Target, Mediator of RNA polymerase II transcription subunit 11: MTSPTENRLKQLESIENDIANVVLNAGRAVSELSEEKPNEHLTEHYTRQFLKTLEKVEKSLTEQINYLSQVATGQPHEGSSYSAQKDAQMAIHRQDHIKSELNELKTICES

Starting design, a minibinder of 76 residues: MSRVERQRRSLELARGLGIAGITAFLNADEPDWREEYEARVRELVERYGDPDMRDLVEAFYEEVIPAAERRRRRSA

Backbone model:
Amino acid sequence: MTSPTENRLKQLESIENDIANVVLNAGRAVSELSEEKPNEHLTEHYTRQFLKTLEKVEKSLTEQINYLSQVATGQPHEGSSYSAQKDAQMAIHRQDHIKSELNELKTICES
Amino acid sequence: MSRVERQRRSLELARGLGIAGITAFLNADEPDWREEYEARVRELVERYGDPDMRDLVEAFYEEVIPAAERRRRRSA
Repeated sequence: MTSPTENRLKQLESIENDIANVVLNAGRAVSELSEEKPNEHLTEHYTRQFLKTLEKVEKSLTEQINYLSQVATGQPHEGSSYSAQKDAQMAIHRQDHIKSELNELKTICES
Repeated sequence: MSRVERQRRSLELARGLGIAGITAFLNADEPDWREEYEARVRELVERYGDPDMRDLVEAFYEEVIPAAERRRRRSA
């Protein structure tokens, strides 16, 4: 039976693996795009995995940061909560920008 | 530095590397694309680097450079 502390450690280990996968998927998308005959389905797959894994990790880390902030203070201040929420909002805006650029790249490769 | 804090730094490194690699690929027809890409990677490693990420950063760099050179040749 796994304790809550053991479950959090497993979440942190999963986060480490997913961070590596963010980089690997971005690299595989770029490598596929550079081929003489790029496989459009593979390219889109790796690009989507990059974005999805990035979003997953950002959410998981935000949850860990919020938990630690509550435990450290006993009664969290609004400043701590605003900072974590602000970081998450910035990450979402960056993801939208990446998706727009990747869609432009897909269009270039189709032409 | 706590494990969560290291993971936050590693996520920013991974995000930055992914964006920088895609940007370098998209800008491969610019004359200074490689110098700009390498400067961005150095900045990311200096700001967010972690020894545990070193091999991954190198592996990603070695994927991006040849890909951008192939695109540059196609654009010519």

The site is a long, mostly helical surface. The binder's first helix lies along hydrophobic target residues that include Leu12, Ile19, Val22, Leu54, Leu61 and Leu102, with the charged Glu16, Glu58 and Arg94 close by. Its third helix covers the target from Ala20 to Ser34 and reaches a loop carrying Glu35 and Glu36.

All structures and outcomes here are model predictions, with no experiment behind them. Each round makes one or two substitutions in the template, the best design so far, and compares the variant with it. The starting design is the first template.

## Round 1: Gln7 and Leu11

What happens when Gln7→Arg is combined with Leu11→Ile? Binder Gln7 hydrogen-bonds to the backbone of target Leu12 and touches Ile15 and Glu16, while binder Leu11 sits among target Ile19, Leu54, Val57, Glu58 and Leu61.

The variant is predicted to bind worse, so the template stays. It cannot be placed reliably on the target, which leaves no contacts to interpret, and either substitution could be responsible.

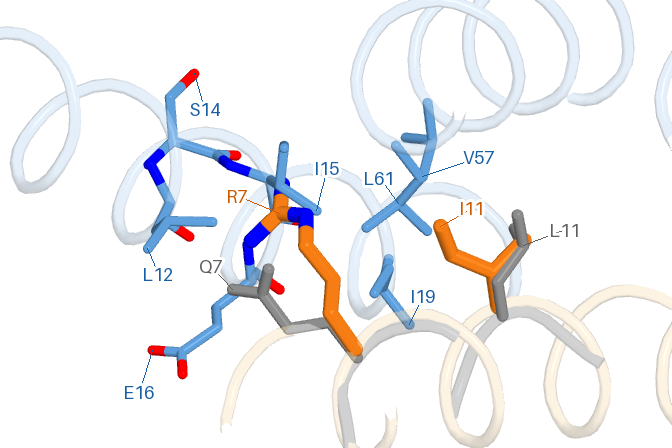
Gln7→Arg and Leu11→Ile, overlaid on the earlier pose near target Leu12, Glu16, Ile19 and Leu61, with old side chains gray, new ones orange and target residues blue. These views use one predicted model apiece and draw its polar contacts as dashes; only those that persist from model to model count as bonds in the text.

## Round 2: Leu11

How does Leu11→Tyr fare? The leucine projects from the first helix toward target Ile19, Leu54, Val57, Glu58 and Leu61.

Tyrosine is predicted to improve binding greatly, and this variant becomes the template. The ring keeps those neighbors and adds hydrogen bonds to target Glu58 and the backbone of Leu54, although binder Arg15 loses its salt bridge to Glu58. A hydrophobic pocket with polar groups at its edge probably suits an aromatic ring tipped with a hydroxyl.

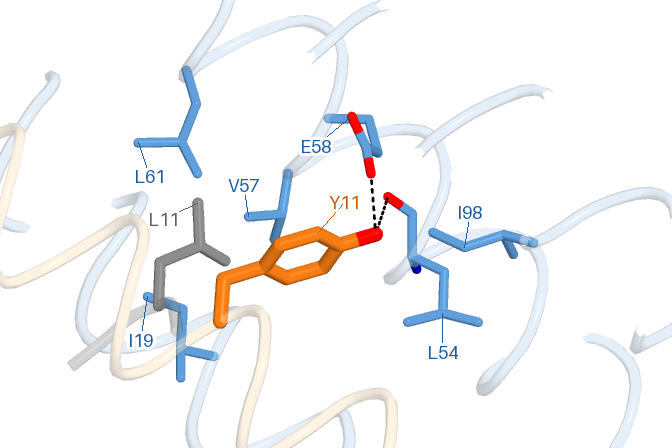
Leu11→Tyr among target Ile19, Leu54, Val57, Glu58 and Leu61.

## Round 3: Gln7

What does Gln7→Leu do? In the template, the glutamine rests against target Leu12 and Ile15 and hydrogen-bonds to Glu16 and the Leu12 backbone.

The substitution is expected to hurt and is dropped. Leucine touches target Leu12, Ile15, Glu16 and Ile19, but its side chain cannot form hydrogen bonds. The added hydrophobic contact apparently does not repay their loss.

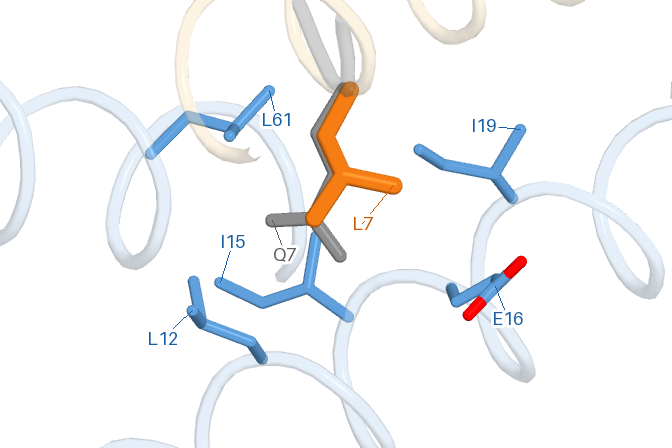
Gln7→Leu near target Leu12, Ile15, Glu16 and Ile19, with the old binder overlaid on the new pose.

## Round 4: Gln7 and Glu63

What follows from pairing Gln7→Tyr with Glu63→Ser? Binder Gln7 bonds to target Glu16 and the Leu12 backbone, and Glu63, on the binder's third helix, lies against target Gly27.

This variant is predicted to bind much worse and is set aside. Tyr7 keeps a hydrogen bond to target Glu16 but lacks the backbone bond, and Ser63 only grazes target Val30. Leucine at position 7 lacks the same backbone bond, which suggests that it matters, though the two substitutions cannot be separated here.

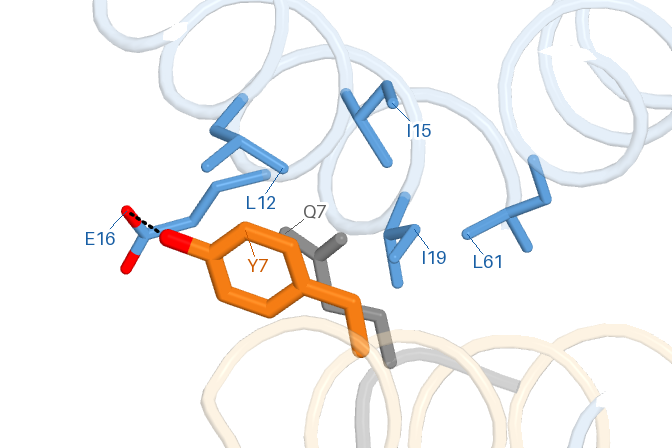
Gln7→Tyr beside target Leu12, Ile15, Glu16 and Ile19.

## Round 5: Glu12

How does the interface respond to Glu12→Ile? This binder glutamate forms a salt bridge with target Arg94, but also lies near the negative charge of target Glu58.

The change is expected to help, and Ile12 joins the template. It makes only glancing contact with target Arg94, so new packing is an unlikely explanation. Relief of the repulsion from Glu58 may outweigh the lost salt bridge.

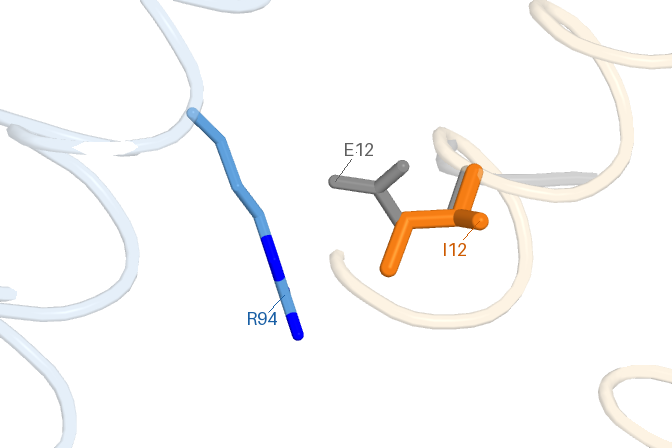
Glu12→Ile next to target Arg94.

## Round 6: Pro66 and Arg70

What comes of Pro66→Arg together with Arg70→Lys? Both sit in the binder's third helix, where Pro66 has no lasting contact with the target and Arg70 hydrogen-bonds to target Ser34.

The pair is predicted to improve binding, and both are carried forward. Arg66 brushes target Ser31 and Ser34, Lys70 rests on Ser34 and forms a salt bridge with Glu35, and binder Glu63 gains a hydrogen bond to target Ser31. The salt bridge could contribute, as could removing a proline from a helix, but this round cannot distinguish them.

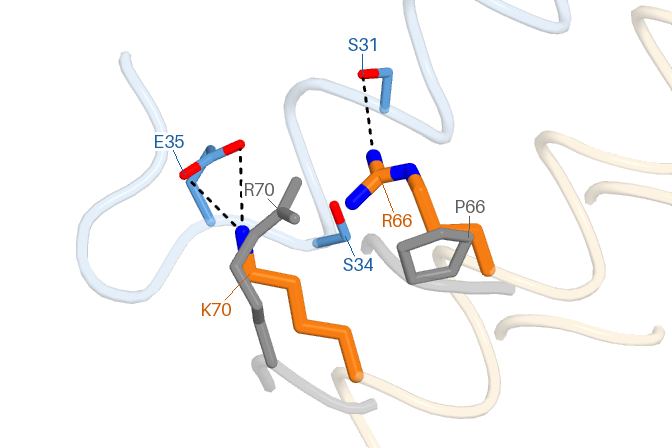
Pro66→Arg and Arg70→Lys facing target Ser31, Ser34 and Glu35.

## Round 7: Arg15

What is the effect of Arg15→Trp? The arginine, on the first helix, lies against target Leu54 and Ile98.

Tryptophan is predicted to impair binding, so Arg15 stays. The ring still meets target Leu54 and trades Ile98 for Leu102, which does not clearly explain the loss. A flexible, positively charged side chain may fit here better than a rigid, bulky one.

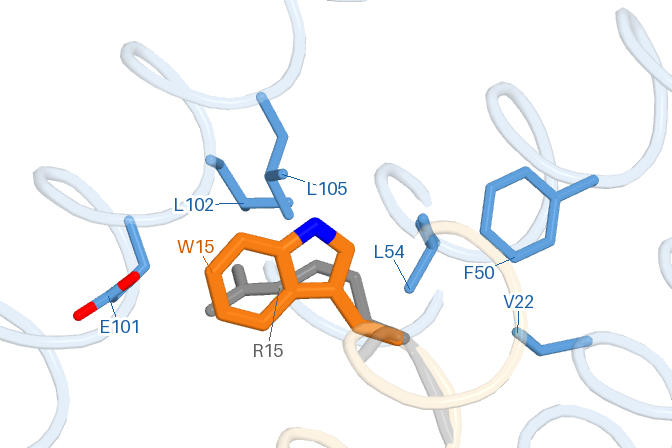
Arg15→Trp near target Phe50, Leu54 and Leu102, with the old binder overlaid on the new pose.

## Round 8: Gly21

What happens when Gly21→Phe adds a ring to the first helix? The glycine makes only faint contact with target Val30.

The resulting design is predicted to bind worse and is not kept. Phe21 reaches target Val23, Ala26 and Gly27, the patch that binder Phe60 already covers. Phe60 loses target Val23, and binder Leu56 loses target Leu24, so the new ring probably crowds an interface that is already filled.

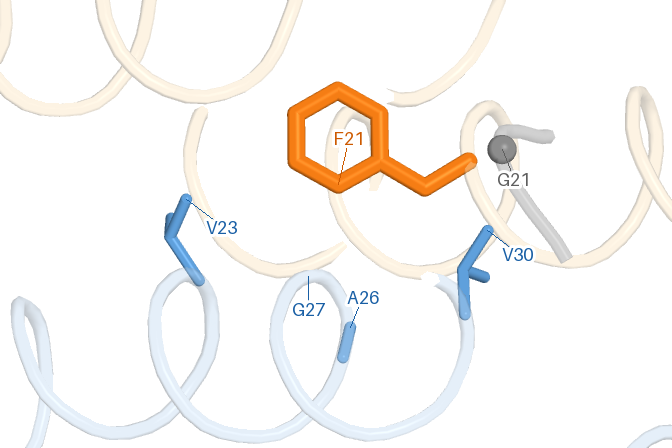
Gly21→Phe against target Val23, Ala26, Gly27 and Val30.

## Round 9: Lys70

Does it matter if Lys70→Arg restores the starting residue? The lysine touches target Ser34 and pairs with Glu35.

Predicted binding is about the same, and the template keeps lysine. Arginine also forms the salt bridge to target Glu35 and hydrogen-bonds to Ser34, so either positive residue seems to serve. This points to Pro66→Arg as the likelier source of the gain in round 6.

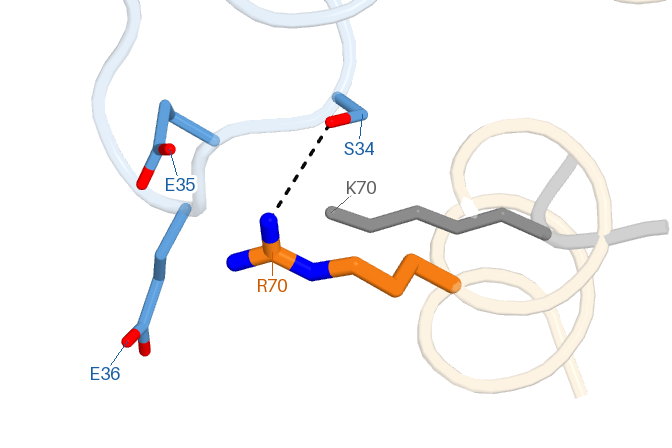
Lys70→Arg beside target Ser34, Glu35 and Glu36.

## Round 10: Arg15 and Ala67

How does Arg15→Trp behave alongside Ala67→Tyr? Binder Arg15 contacts target Leu54 and Ile98, and Ala67, on the third helix, sits against target Val30.

Together they are expected to hurt badly, and neither is kept. No dependable model of the complex emerges. The loss exceeds that of Trp15 alone, hinting that tyrosine is too large for position 67, at least in this combination.

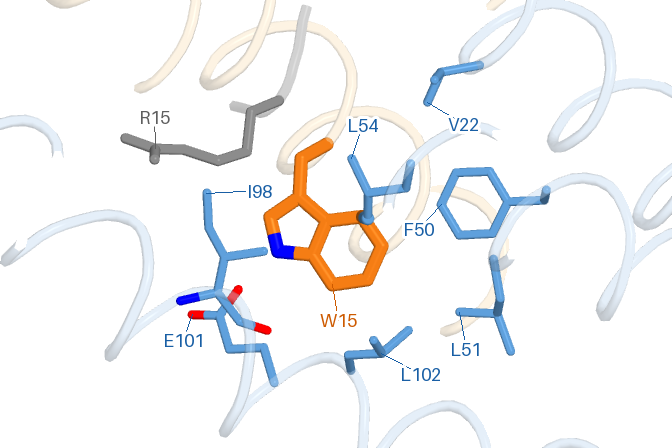
Arg15→Trp with target Phe50, Leu54, Ile98 and Leu102.

## Round 11: Gly18

What does Gly18→Glu bring? This first-helix glycine lies just within reach of target Ala26 and Phe50.

It is predicted to impair binding severely, so glycine remains. Glutamate presses on both target residues, while binder Ala14 loses target Val22 and binder Met53 loses target Ile19. Forcing a charged side chain into a tight, nonpolar space probably costs hydration and disturbs the packing around it.

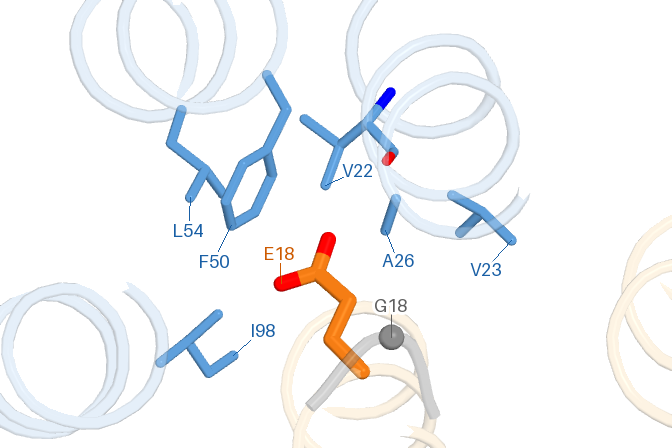
Gly18→Glu among target Val22, Val23, Ala26 and Phe50.

## Round 12: Leu56

How does Leu56→Ile compare? The leucine, on the third helix, covers target Ala20, Val23 and Leu24.

No clear change in binding is predicted, and Leu56 stays. Isoleucine covers the same residues, suggesting that this patch accepts either shape of a medium-sized hydrophobic side chain.

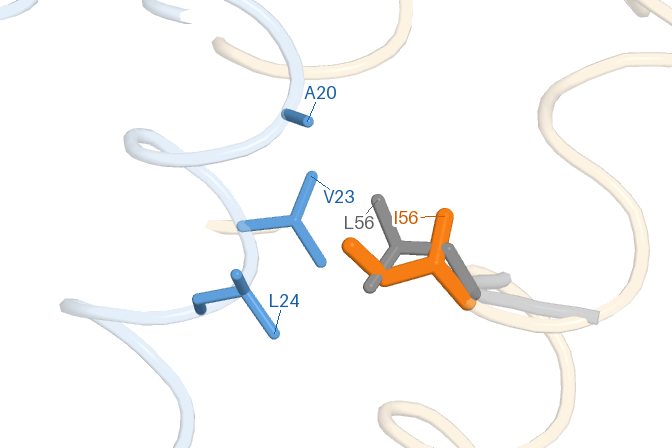
Leu56→Ile over target Ala20, Val23 and Leu24.

## Round 13: Ile19

What results from Ile19→Val in the binder's first helix? The isoleucine only skims target Phe50 and Glu101.

Binding is expected to hold roughly level, and the template is unchanged. Valine still skims target Phe50. With so little contact at this position, a side chain shorter by one carbon probably has little to lose.

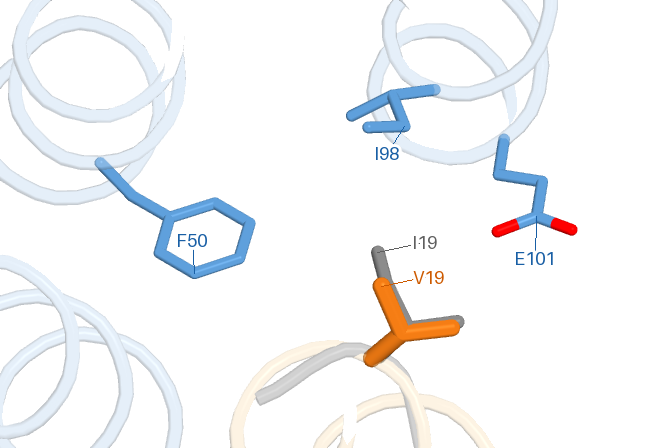
Binder Ile19→Val near target Phe50, Ile98 and Glu101.

## Round 14: Arg15 and Lys70

What if Arg15→Ala accompanies Lys70→Arg? Binder Arg15 lies on target Leu54 and Ile98, while binder Lys70 meets target Ser34 and Glu35.

The combination is predicted to bind much worse and is discarded. Arg70 retains the salt bridge to target Glu35 and is neutral alone in round 9, so Ala15 is the likely cause. Yet alanine still touches target Leu54 and Ile98, leaving the loss unexplained by contact partners. Arginine's length or charge may be what counts.

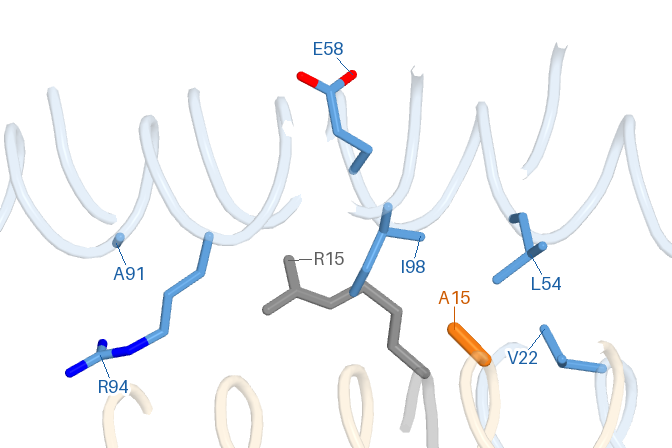
Arg15→Ala amid target Leu54, Glu58, Arg94 and Ile98.

## Round 15: Ala14 and Arg15

How do the adjacent substitutions Ala14→Leu and Arg15→Val play out? Binder Ala14 fits against target Val22, and Arg15 against target Leu54 and Ile98.

They are predicted to impair binding sharply, and the template stands. The variant's position on the target is too uncertain to read. Leucine may overfill a small space, and valine lacks arginine's reach and is less favorable in a helix, but neither is tried alone.

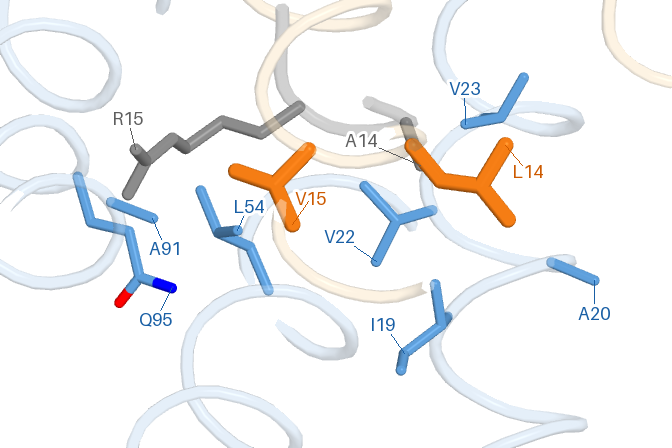
Ala14→Leu and Arg15→Val near target Ile19, Val22, Val23 and Leu54.

## Round 16: Arg74

What does Arg74→Asn do near the binder's C terminus? The arginine hydrogen-bonds to the backbone of target Ser34 and leans on Glu36.

The variant is predicted to bind about as well as the template and is not adopted. Asparagine loses the hydrogen bond and scarcely reaches either residue, so these contacts at the edge of the site probably contribute little.

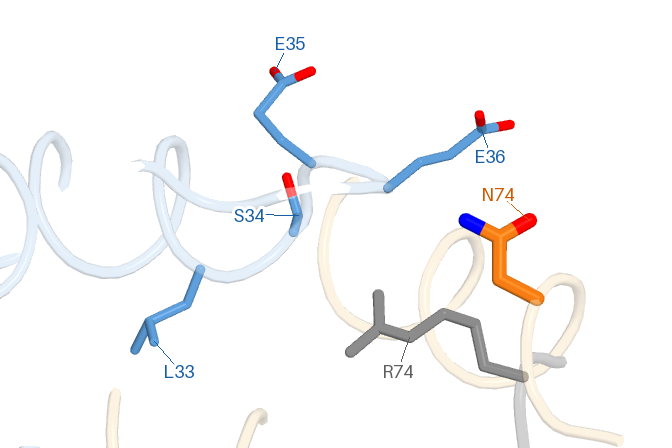
Arg74→Asn by target Ser34, Glu35 and Glu36.

## Round 17: Thr23

What difference does Thr23→Ser make? This first-helix threonine has no consistent contact with the target.

Little difference in binding is expected, and Thr23 stays. Serine forms a hydrogen bond to target Glu101, but such a bond may merely replace those that both groups would make with water.

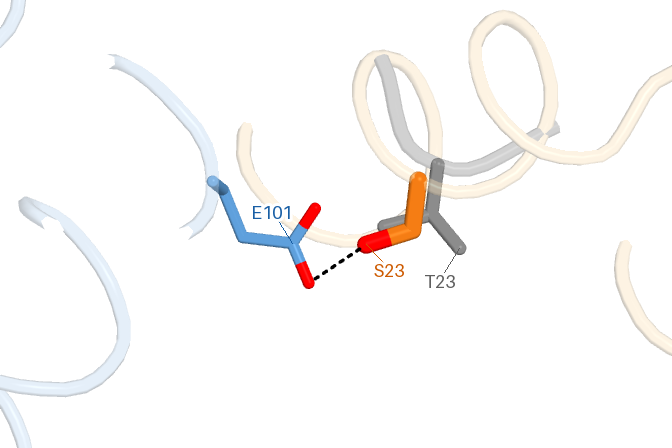
Thr23→Ser opposite target Glu101.

## Round 18: Tyr11 and Leu56

Where does Tyr11→Leu lead when joined with Leu56→Trp? Binder Tyr11 fills its pocket and bonds to target Glu58 and the Leu54 backbone, while binder Leu56 covers target Ala20, Val23 and Leu24.

This pair is expected to hurt greatly and is left behind. The complex cannot be modelled with confidence. Leucine undoes the favorable substitution of round 2, which plausibly explains some of the loss, while tryptophan's share is unknown.

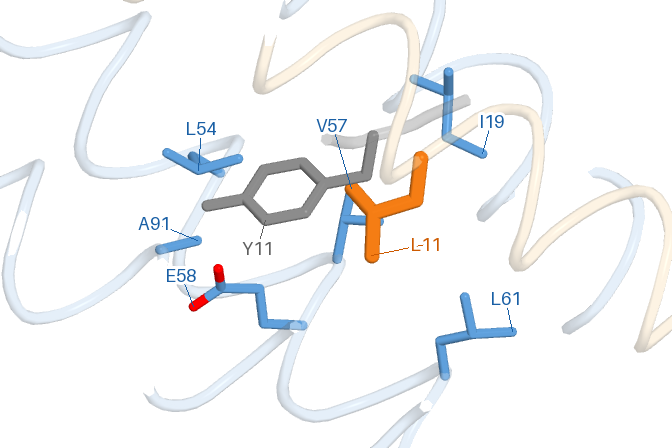
Tyr11→Leu among target Ile19, Leu54, Val57, Glu58 and Leu61.

## Round 19: Glu63

What happens when Glu63→Gln removes a charge from the third helix? The glutamate touches target Ser31 and hydrogen-bonds to it.

Predicted binding hardly moves, so Glu63 is retained. Glutamine keeps the bond to target Ser31 and touches Gly27, suggesting that a polar group of this length serves with or without a charge.

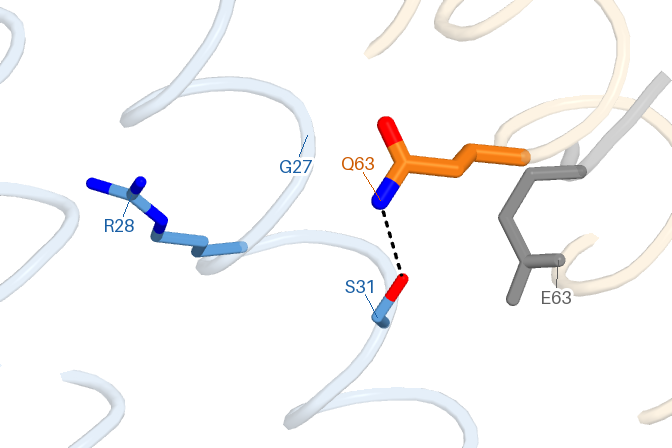
Glu63→Gln beside target Gly27, Arg28 and Ser31.

## What this target wants

The best design overall is the template from round 6. It carries Leu11→Tyr, Glu12→Ile, Pro66→Arg and Arg70→Lys, and is predicted to bind much better than the starting design.

Final sequence: MSRVERQRRSYILARGLGIAGITAFLNADEPDWREEYEARVRELVERYGDPDMRDLVEAFYEEVIRAAEKRRRRSA

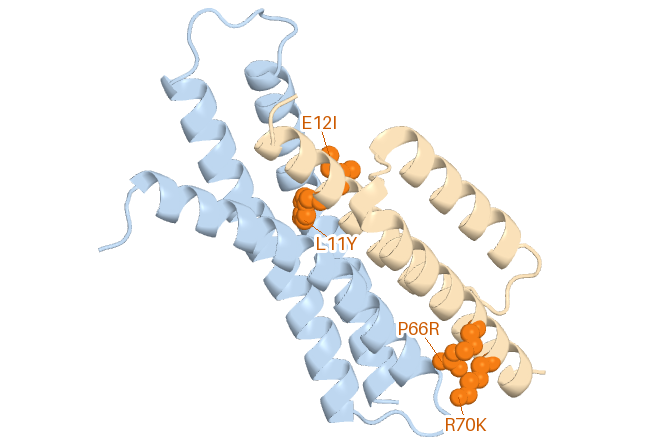
The whole final complex, with the target pale blue, the binder pale orange and side chains that differ from the start as orange spheres.

On the binder's first helix, the predictions most clearly favor tyrosine at position 11, where it combines hydrophobic packing with hydrogen bonds to target Glu58 and the Leu54 backbone. They also favor glutamine at 7, bonded to target Glu16 and the Leu12 backbone, and arginine at 15, lying across target Leu54 and Ile98. At binder position 12, near target Glu58, uncharged isoleucine is preferred to glutamate.

On the third helix, the predictions accept leucine or isoleucine at 56, glutamate or glutamine at 63 facing target Ser31, and lysine or arginine at 70 facing target Glu35. Arginine appears preferable to proline at 66. Binder Ile22, Phe25, Met53 and Phe60 supply further hydrophobic contact in the model but are never varied, while binder positions 19, 23 and 74 tolerate the smaller residues tried.

The predictions disfavor replacing binder Gln7 or Arg15, and they disfavor bulk or charge where the helices approach closely, as with glutamate at 18 or phenylalanine at 21. Keeping binder Ala14 and Ala67 small also looks prudent, although that evidence comes only from paired substitutions.